# Variants of a Nanobody Against a Bacterial Trp-Rich Protein

A phenylalanine on an exposed strand is the most distinctive feature of this site. It offers a greasy, aromatic surface, while many of its neighbors are charged or polar. The target is a bacterial Trp-rich protein of the TIGR02450 family, and the binder is a nanobody, which meets it through three loops called CDR1, CDR2 and CDR3. All the structures and binding effects described here are computed predictions; none has been measured.

Target sequence: MRQRPRSRITPPRPPRPPNRFSRLKLPGSKWTALQPQNQEKHFVVHDWVETQSEELEIEAIQSHRFYKIHWKALKNADKWQMGWH

Starting nanobody sequence: QVQLQESGGGLVQAGGSLRLSCAASGRTDSILFMGWFRQAPGKEREFVAAITRRSGSTKYVDSVKGRFTISRDNSKNTVYLEMNSLKPEDTAVYYCGASASYSTSMLDEKGYDYWGQGTQVTVSS

Predicted starting complex, target first:
């Protein structure tokens, strides 16, 4: 007789804390794309695009393709993880 | 707006060594990577080696690993290809290329925007 429906909407997950890193240590750093595109999972940061740029030159290791990203993109822990995993 | 000048080619006996140079001028701050390709008569141009301008990371085709070394002198905007233990099958015109384009691979000649005139390397038996 006492039946309580237990329909629950799963609450939104709390935001993941951003990745923390030193901007000075970004050149040479290794990163994993957690939502890879074009089968490109592992990346290396080569350097800033130019002096005082906020953009980084990165290389997808599998394809050796070069991309440009804003350095703040690496803060998104849903998309990026430090190191190659 | 980038010019490339190659030098250092020539005739050498098998087992010998040569050092190729490629000097870049113009808007060199836009260069992402530079590389060497070679073309033997009747063959397609093939990748040999590449180096990134800022980080100095290198890539080589398997057939030259351990014999060729690519290097860079940042103060002169010049890339070198040190070729040791040369074989007759290394005979080709060697071309220097440079790329300022994103979404391109160092291994693919289509990813290079600028090319030198080529320098002949001939390895005799």
């Amino acid at each position: 007789m006492r039946q309580r429906p237990r329909s629950r909407i799963t609450p939104p997950r709390p935001p993941r804390p951003p990745n923390r890193f030193s901007r000075l240590k970004l050149p040479g750093s290794k990163w994993t794309a957690l939502q890879p595109q074009n089968q490109e999972k592992h990346f290396v940061v080569h350097d800033w695009v130019e002096t005082q740029s906020e953009e980084l030159e990165i290389e997808a290791i599998q394809s050796h393709r070069f991309y440009k990203i804003h350095w703040k993109a690496l803060k998104n822990a849903d998309k990026w993880q430090m190191g190659w995993h | 707006q980038v010019q490339l000048q190659e030098s250092g080619g020539g005739l050498v006996q098998a087992g010998g060594s040569l050092r190729l140079s490629c000097a870049a001028s113009g808007r060199t701050d836009s260069i992402l990577f530079m590389g060497w390709f070679r073309q033997a008569p009747g063959k397609e141009r093939e990748f040999v080696a590449a180096i990134t301008r800022r980080s100095g990371s290198t890539k080589y085709v398997d057939s030259v690993k351990g014999r060729f070394t690519i290097s860079r002198d940042n103060s002169k905007n010049t890339v070198y290809l040190e070729m040791n233990s040369l074989k007759p099958e290394d005979t080709a015109v060697y071309y220097c290329g440079a790329s300022a384009s994103y979404s391109t691979s160092m291994l693919d000649e289509k990813g290079y925007d600028y090319w030198g005139q080529g320098t002949q390397v001939t390895v005799s038996s």

Residues are numbered sequentially along each chain. The phenylalanine is the target's F66. In the starting model, the binder's F33 (CDR1), T52 (CDR2), and Y102 and M106 (CDR3) pack against it, and the backbones of the binder's S103 and T104 hydrogen-bond with its backbone. Around it, the binder's L32 packs on the target's E57, R54 forms a salt bridge with D47, S55 hydrogen-bonds to H46, and K59 and L107 lie against H64. Each variant below is compared with the template, meaning the best design so far.

1. The first variant carries two mutations, L to I at position 32 in CDR1 and S to G at position 103 in CDR3. L32 packs on the target's E57, while S103 pairs with F66 through its backbone. Predicted binding to the target after L32I and S103G: improved, by a large margin. Both mutations enter the template. I32 now packs on F66, and G103 keeps the backbone pairing. The binder's R54 gives up its salt bridge with D47 and packs on V49 and E50. A greasy side chain meeting F66 is a plausible contributor, but the mutations arrive together, so neither can claim the gain.

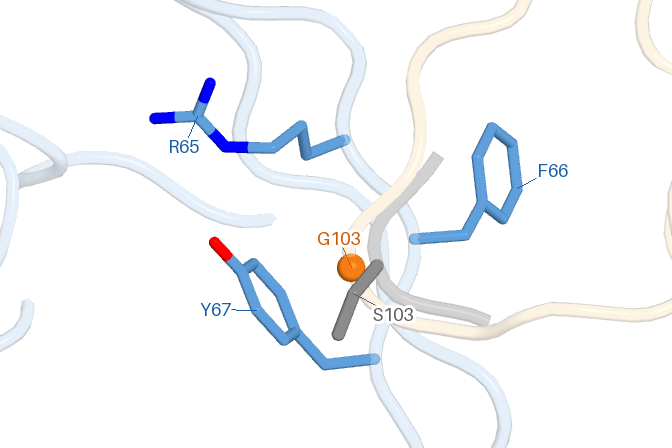
S103G in the binder, with the old side chain in gray, the new residue in orange and the target's R65, F66 and Y67 in blue. The close-ups each come from a single predicted structure, whose polar contacts are dashed; some don't hold up in repeat predictions, and the text doesn't count them.

2. Next comes L to N at position 107 in CDR3, where the leucine packs on the target's H64. Introduced into the template, L107N produces a predicted loss in binding to the target, and the template stays as it was. N107 makes only slight contact with H64. Elsewhere, the binder's K59 gains a hydrogen bond to H64, and R54 trades its packing on E50 for a salt bridge with E57. The likely reason is that asparagine, smaller and more polar, gives up greasy contact that these polar gains do not repay.

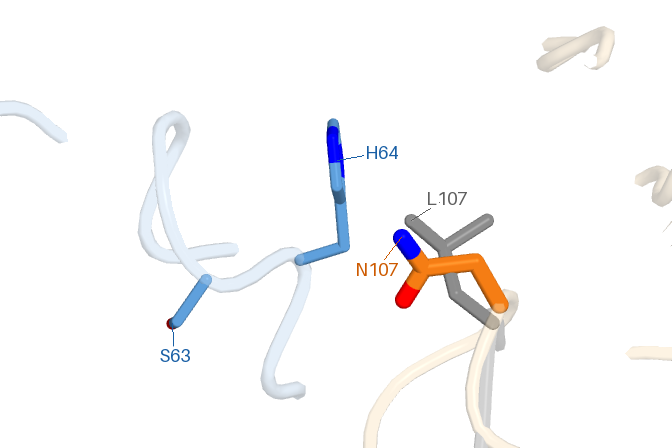
L107N in the binder, beside the target's S63 and H64.

3. This variant changes Y to F at position 102 in CDR3. In the template, Y102 hydrogen-bonds to the target's E57 and packs on E57, F66, Y67 and K68. Carrying Y102F, the binder forms a predicted interaction with the target that roughly matches that of the template, which is kept. F102 still packs on E57, Y67 and K68, but loses the hydrogen bond and the contact with F66. Phenylalanine is tyrosine without the hydroxyl, so that group appears to add little here.

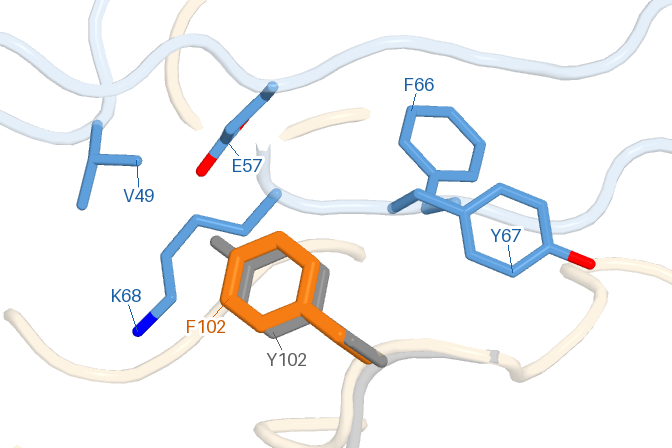
Y102F in the binder, with the target's V49, E57, F66, Y67 and K68.

4. Position 103 returns, now with G to L. The glycine has no side chain to offer; its contact is the backbone pairing with the target's F66. Under G103L, the predicted affinity of this binder moves sharply downward, and the mutation is dropped. The model does not settle on a placement for L103, so there are no contacts to read. A bulky side chain may simply not fit where the backbone runs so close to the target.

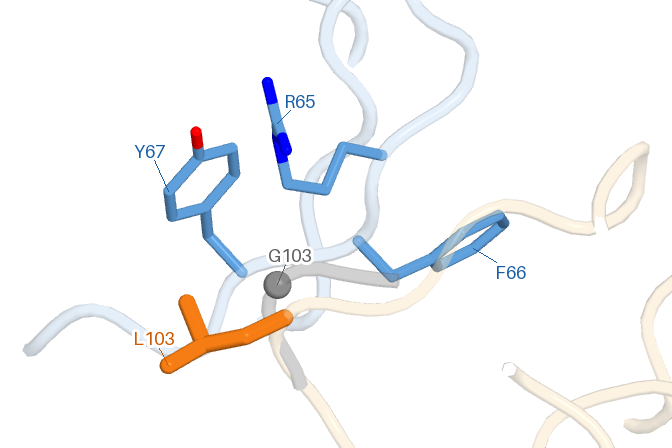
G103L in the binder, near the target's R65, F66 and Y67.

5. Back at position 102, the mutation is Y to L. The tyrosine brings its hydrogen bond to the target's E57 and its packing on E57, F66, Y67 and K68. Predicted binding to the target after Y102L: reduced, and heavily. The template remains in place. L102 has no reliable modelled position, so the lost contacts cannot be itemized. Leucine is greasy but has neither an aromatic ring nor a polar group, which may leave it poorly matched to this mixed patch.

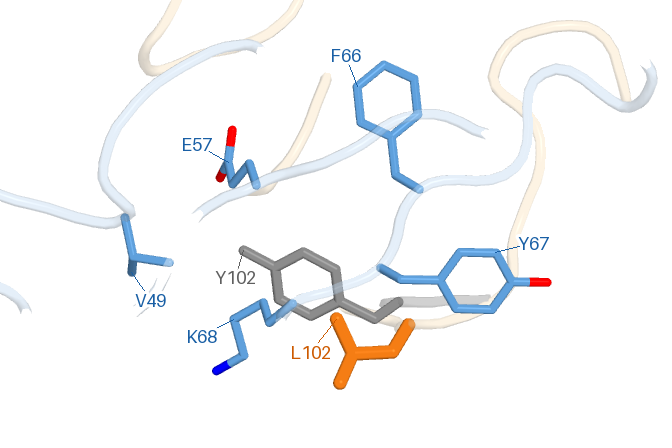
Y102L in the binder, with the target's V49, E57, F66, Y67 and K68.

6. In CDR2, T becomes I at position 52, where the threonine packs on the target's F66. Introduced into the template, T52I produces a predicted loss in binding to the target, so T52 stays. Yet I52 touches more, packing on both H46 and F66, and the binder's R54 regains a salt bridge with D47 while leaving V49. The contacts do not explain the loss. One possibility is that isoleucine is a little too large for the space.

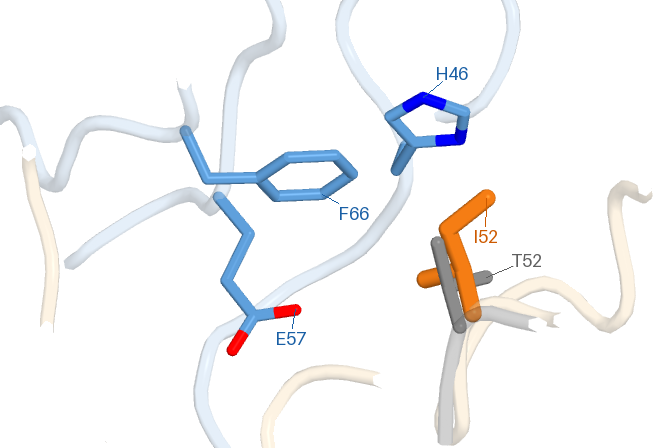
T52I in the binder, with the target's H46, E57 and F66.

7. Two mutations come together here: F to D at position 33 in CDR1 and S to P at position 55 in CDR2. F33 packs on the target's F66, and S55 both hydrogen-bonds to H46 and packs on it. Carrying F33D and S55P, the binder forms a predicted interaction with the target that is far weaker than that of the template, which is retained. Neither new residue is placed dependably. Proline has no side-chain hydroxyl to replace serine's hydrogen bond, which may contribute, but the two effects cannot be separated.

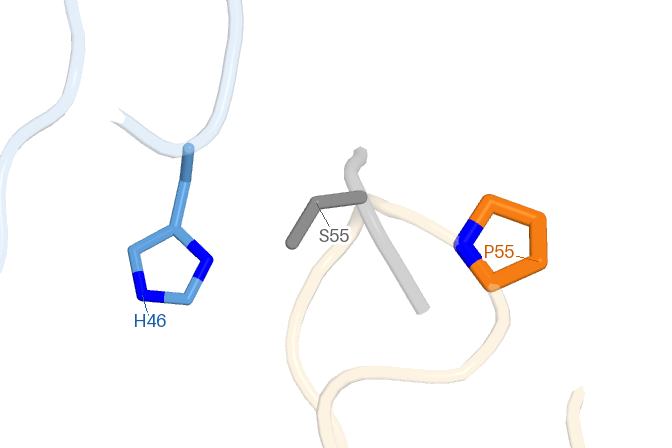
S55P in the binder, laid onto the earlier design's pose beside the target's H46.

8. Position 32 now changes from I to Y, replacing the isoleucine that packs on the target's F66. Under I32Y, the predicted affinity of this binder moves far downward, and I32 is kept. Y32 only grazes E57 and no longer packs on F66. The binder's R54 recovers its salt bridge with D47 but loses V49. Tyrosine is larger and more polar than isoleucine, and probably cannot use the same space against F66.

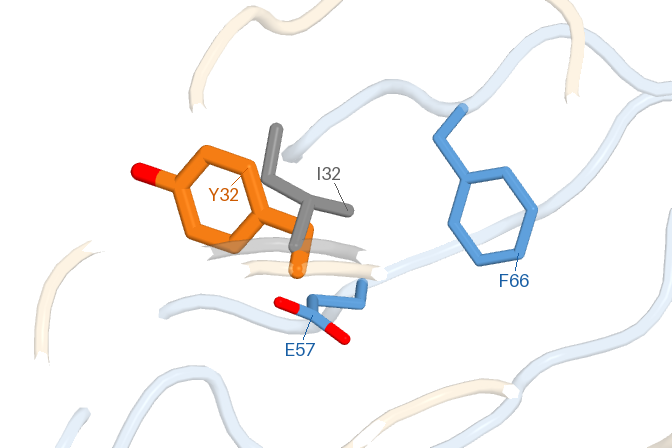
I32Y in the binder, with the target's E57 and F66.

9. F to K at position 33 exchanges an aromatic ring that packs on the target's F66 for a long, positively charged chain. Predicted binding to the target after F33K: essentially unchanged. The template is not replaced. K33 finds no lasting partner on the target, but the backbone of the binder's M106 gains a hydrogen bond with the backbone of H64. That new pairing may offset the lost ring contact.

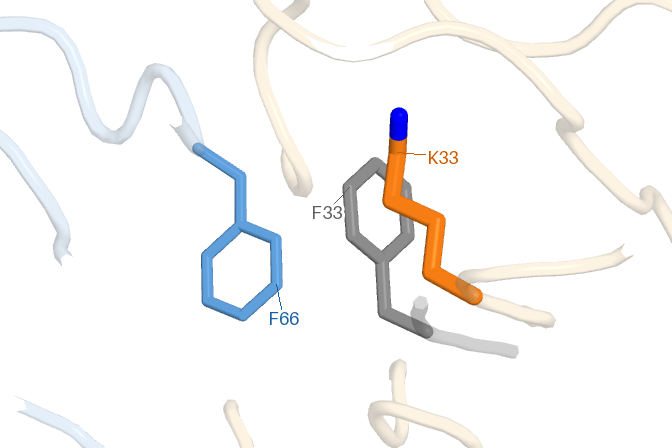
F33K in the binder, near the target's F66.

10. At position 54 in CDR2, R becomes N. The arginine side chain hydrogen-bonds to the backbone of the target's W48 and V49 and packs on V49 and E50. Introduced into the template, R54N produces no clear net change in predicted binding to the target, and R54 stays. N54 keeps a hydrogen bond to the backbone of V49 and adds one to E57, while the binder's S105 loses its bond to the backbone of S63. Asparagine is shorter and uncharged, but its polar group seems able to do a comparable job.

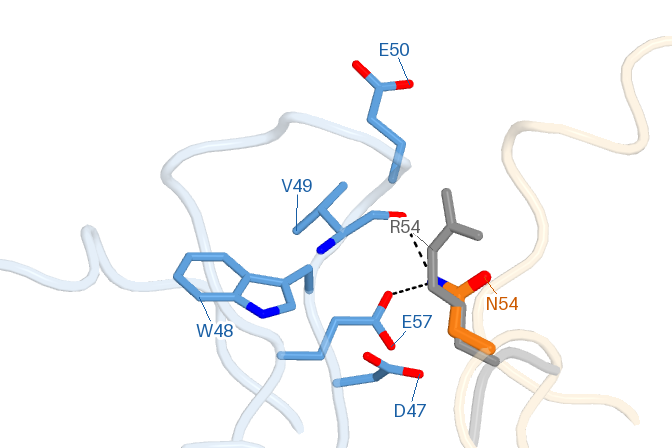
R54N in the binder, with the target's D47, W48, V49, E50 and E57.

11. This variant pairs S to Q at position 57 in CDR2 with Y to V at position 102. S57 makes only marginal contact with the target's H46, while Y102 bonds to E57 and packs on E57, F66, Y67 and K68. Carrying S57Q and Y102V, the binder forms a predicted interaction with the target that is much weaker than that of the template, which stands. Q57 packs on H46, but the binder's S55 loses its hydrogen bond there, and V102 has only faint contact with F66 and K68. Valine's small, greasy side chain is a plausible cause, though Q57 may share the blame.

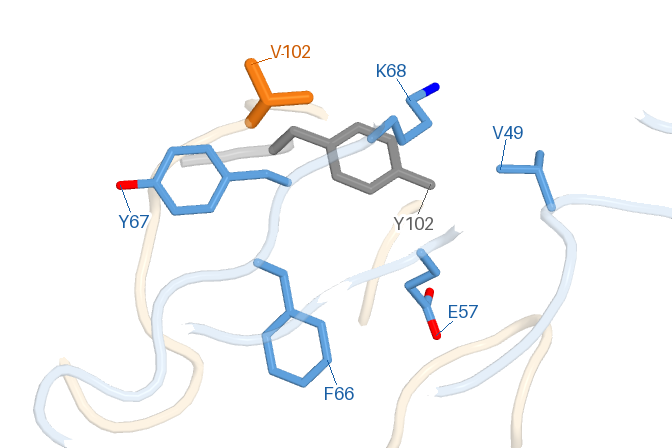
Y102V in the binder, with the target's V49, E57, F66, Y67 and K68.

12. S to Y at position 105 in CDR3 replaces a small residue whose side chain hydrogen-bonds to the backbone of the target's S63 and which packs on H64. Under S105Y, the predicted affinity of this binder drops a long way, and S105 remains. Y105 packs on S63 and R65 and hydrogen-bonds to R65, but its earlier contacts are gone. R54N also lost the S63 bond without a clear penalty, so the larger side chain is the likelier problem.

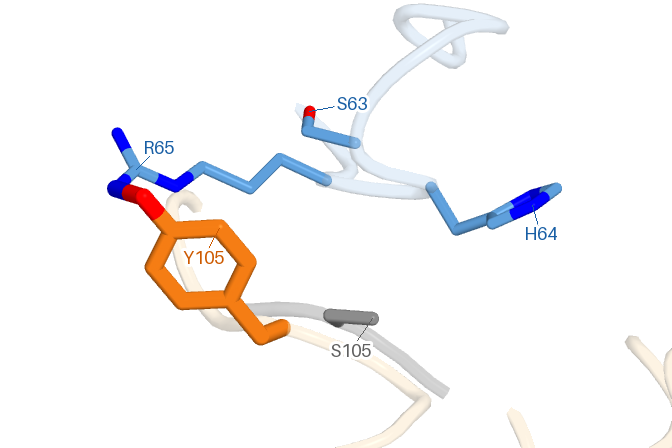
S105Y in the binder, with the target's S63, H64 and R65.

13. Position 102 is tested with Y to D, again giving up the bond to the target's E57 and the packing on E57, F66, Y67 and K68. Predicted binding to the target after Y102D: about the same, so the template does not change. D102 packs on Y67, and its side chain hydrogen-bonds to the backbone of K68. The binder's I32 now packs on K68, and R53 forms a salt bridge with E50. A ring is therefore not the only workable choice; a small acidic group may compensate through polar contacts.

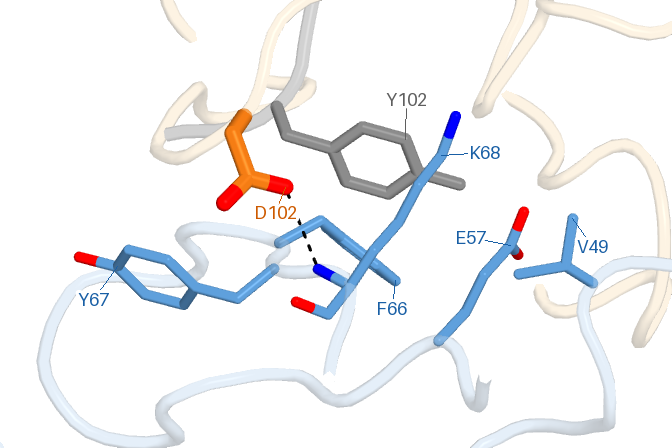
Y102D in the binder, with the target's V49, E57, F66, Y67 and K68.

14. Two CDR3 mutations are combined: T to I at position 104 and L to N at position 107. T104 pairs with the target's F66 through its backbone, and L107 packs on H64. Introduced into the template, T104I and L107N together produce a large predicted loss in binding to the target, and neither is kept. I104 has only weak contact with H64, R65 and F66, and N107 has no stable partner. The binder's R54 swaps its packing on E50 for a salt bridge with E57. L107N alone costs less, so T104I may add harm through the lost backbone pairing.

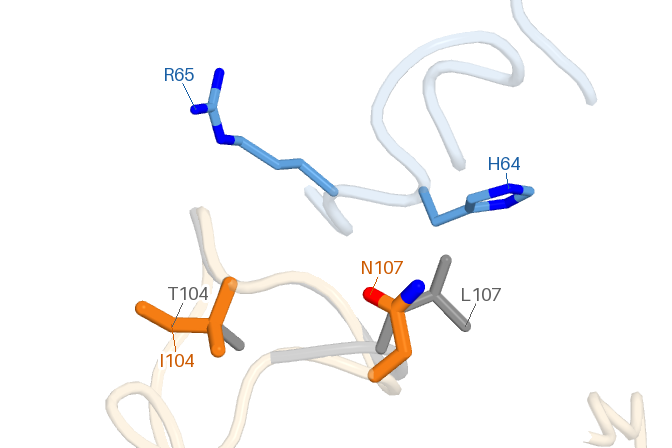
T104I and L107N in the binder, near the target's H64 and R65.

15. T to V at position 52 again replaces the threonine that packs on the target's F66. Carrying T52V, the binder forms a predicted interaction with the target that is clearly stronger than that of the template, so V52 is carried forward. V52 packs on H46 and F66. The binder's R54 gains a salt bridge with E57 but leaves E50, and M106 gains backbone pairing with H64. Valine is close to threonine in size but greasier, which may suit F66 without the extra bulk of isoleucine.

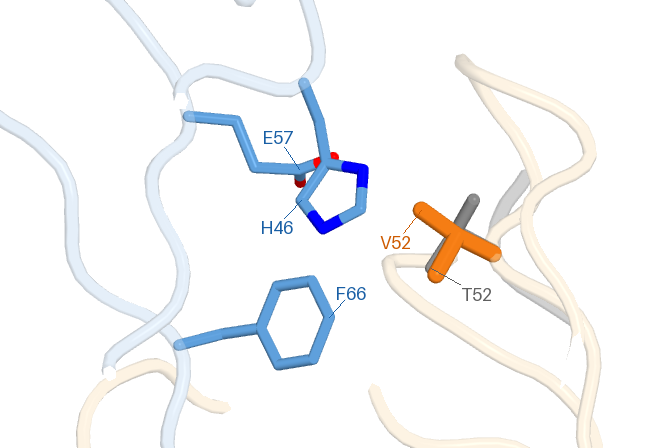
T52V in the binder, with the target's H46, E57 and F66.

16. In the updated template, Y102 still hydrogen-bonds to the target's E57 and packs on E57, F66, Y67 and K68; here it becomes M. Under Y102M, the predicted affinity of this binder moves steeply downward, and Y102 stays. M102 packs on Y67 and K68 alone. The binder's M106 loses its backbone pairing with H64, and R54 exchanges its salt bridge with E57 for packing on E50 and a bond to the backbone of W48. Like leucine, methionine is greasy, with neither a ring nor a group suited to replacing tyrosine's polar contact.

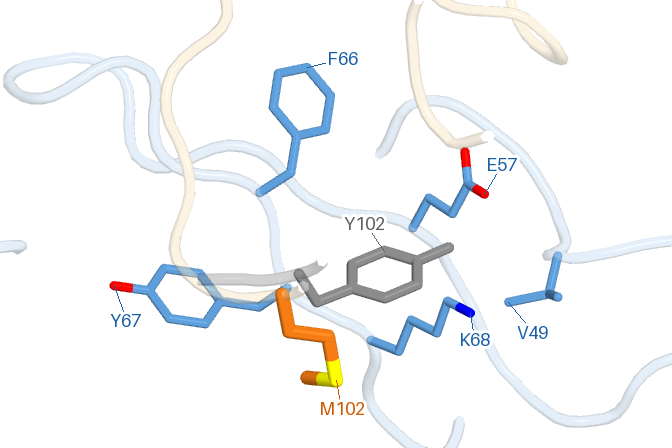
Y102M in the binder, with the target's V49, E57, F66, Y67 and K68.

17. S to N at position 55 replaces a serine that hydrogen-bonds to the target's H46 and packs on it. Predicted binding to the target after S55N: reduced. The template keeps its serine. N55 makes the same kinds of contact with H46, so the contacts do not account for the loss; the larger side chain may fit less comfortably.

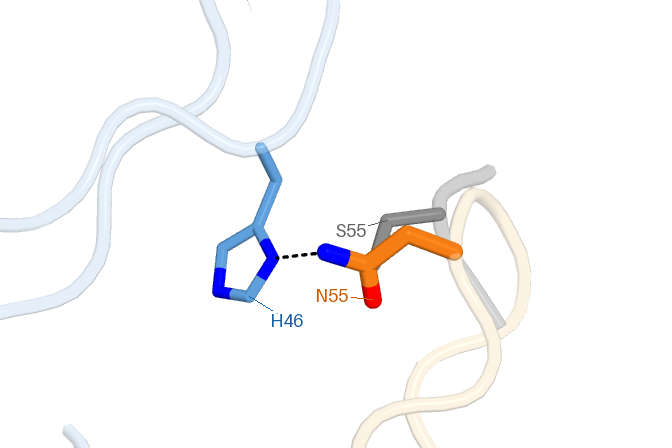
S55N in the binder, beside the target's H46.

18. M to I at position 106 in CDR3 alters a residue that packs on the target's F66 and pairs with H64 through its backbone. Introduced into the template, M106I produces a clear predicted gain in binding to the target, and I106 joins the template. It keeps both contacts. The binder's R54 moves from E57 and the backbone of V49 to a salt bridge with D47, packing on E50 and a bond to the backbone of W48, while K59 leaves H64. Isoleucine is a stiffer greasy side chain than methionine, which may help it hold against F66.

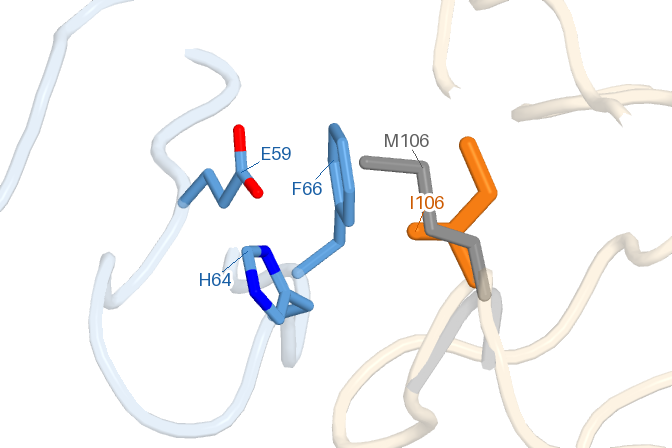
M106I in the binder, with the target's E59, H64 and F66.

The best design overall is this last one, carrying L32I, T52V, S103G and M106I. It is predicted to bind far better than the starting nanobody.

Final nanobody sequence: QVQLQESGGGLVQAGGSLRLSCAASGRTDSIIFMGWFRQAPGKEREFVAAIVRRSGSTKYVDSVKGRFTISRDNSKNTVYLEMNSLKPEDTAVYYCGASASYGTSILDEKGYDYWGQGTQVTVSS

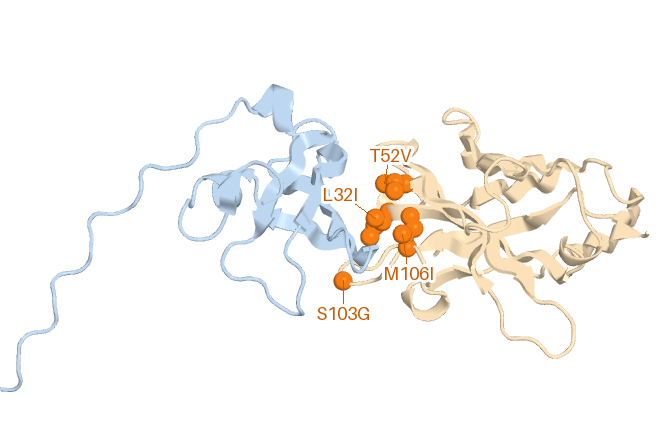
The whole final complex, with the target in pale blue, the binder in pale orange and the side chains that differ from the start shown as orange spheres.

What this target wants, according to the predictions, is a set of compact, greasy side chains around F66, framed by polar contacts. At position 52, valine is favored over threonine, and isoleucine is disfavored. Isoleucine is favored over methionine at 106, and over tyrosine at 32. F33 also packs on F66, but lysine does about as well there, so that ring looks optional; aspartate was tried only alongside S55P.

The CDR3 backbone needs room to pair with F66. Glycine suits position 103 and leucine does not, although the switch from serine to glycine was never tested alone. Threonine at 104 is worth keeping, with some doubt, since its replacement came with L107N. Nearby, a small serine is preferred at 105, and leucine is preferred over asparagine at 107 for its packing on H64.

Around the rim, small and polar serves best at 55, where serine reaches H46. Position 54 wants a polar side chain facing D47, W48 and their neighbors; arginine and asparagine come out about equal. Position 102 accepts tyrosine, phenylalanine or aspartate, but leucine and methionine are strongly disfavored, and valine fared badly in a paired test. The predictions therefore favor matching greasy side chains to F66 with care for their size, and avoiding bulk where the binder's backbone runs against the target.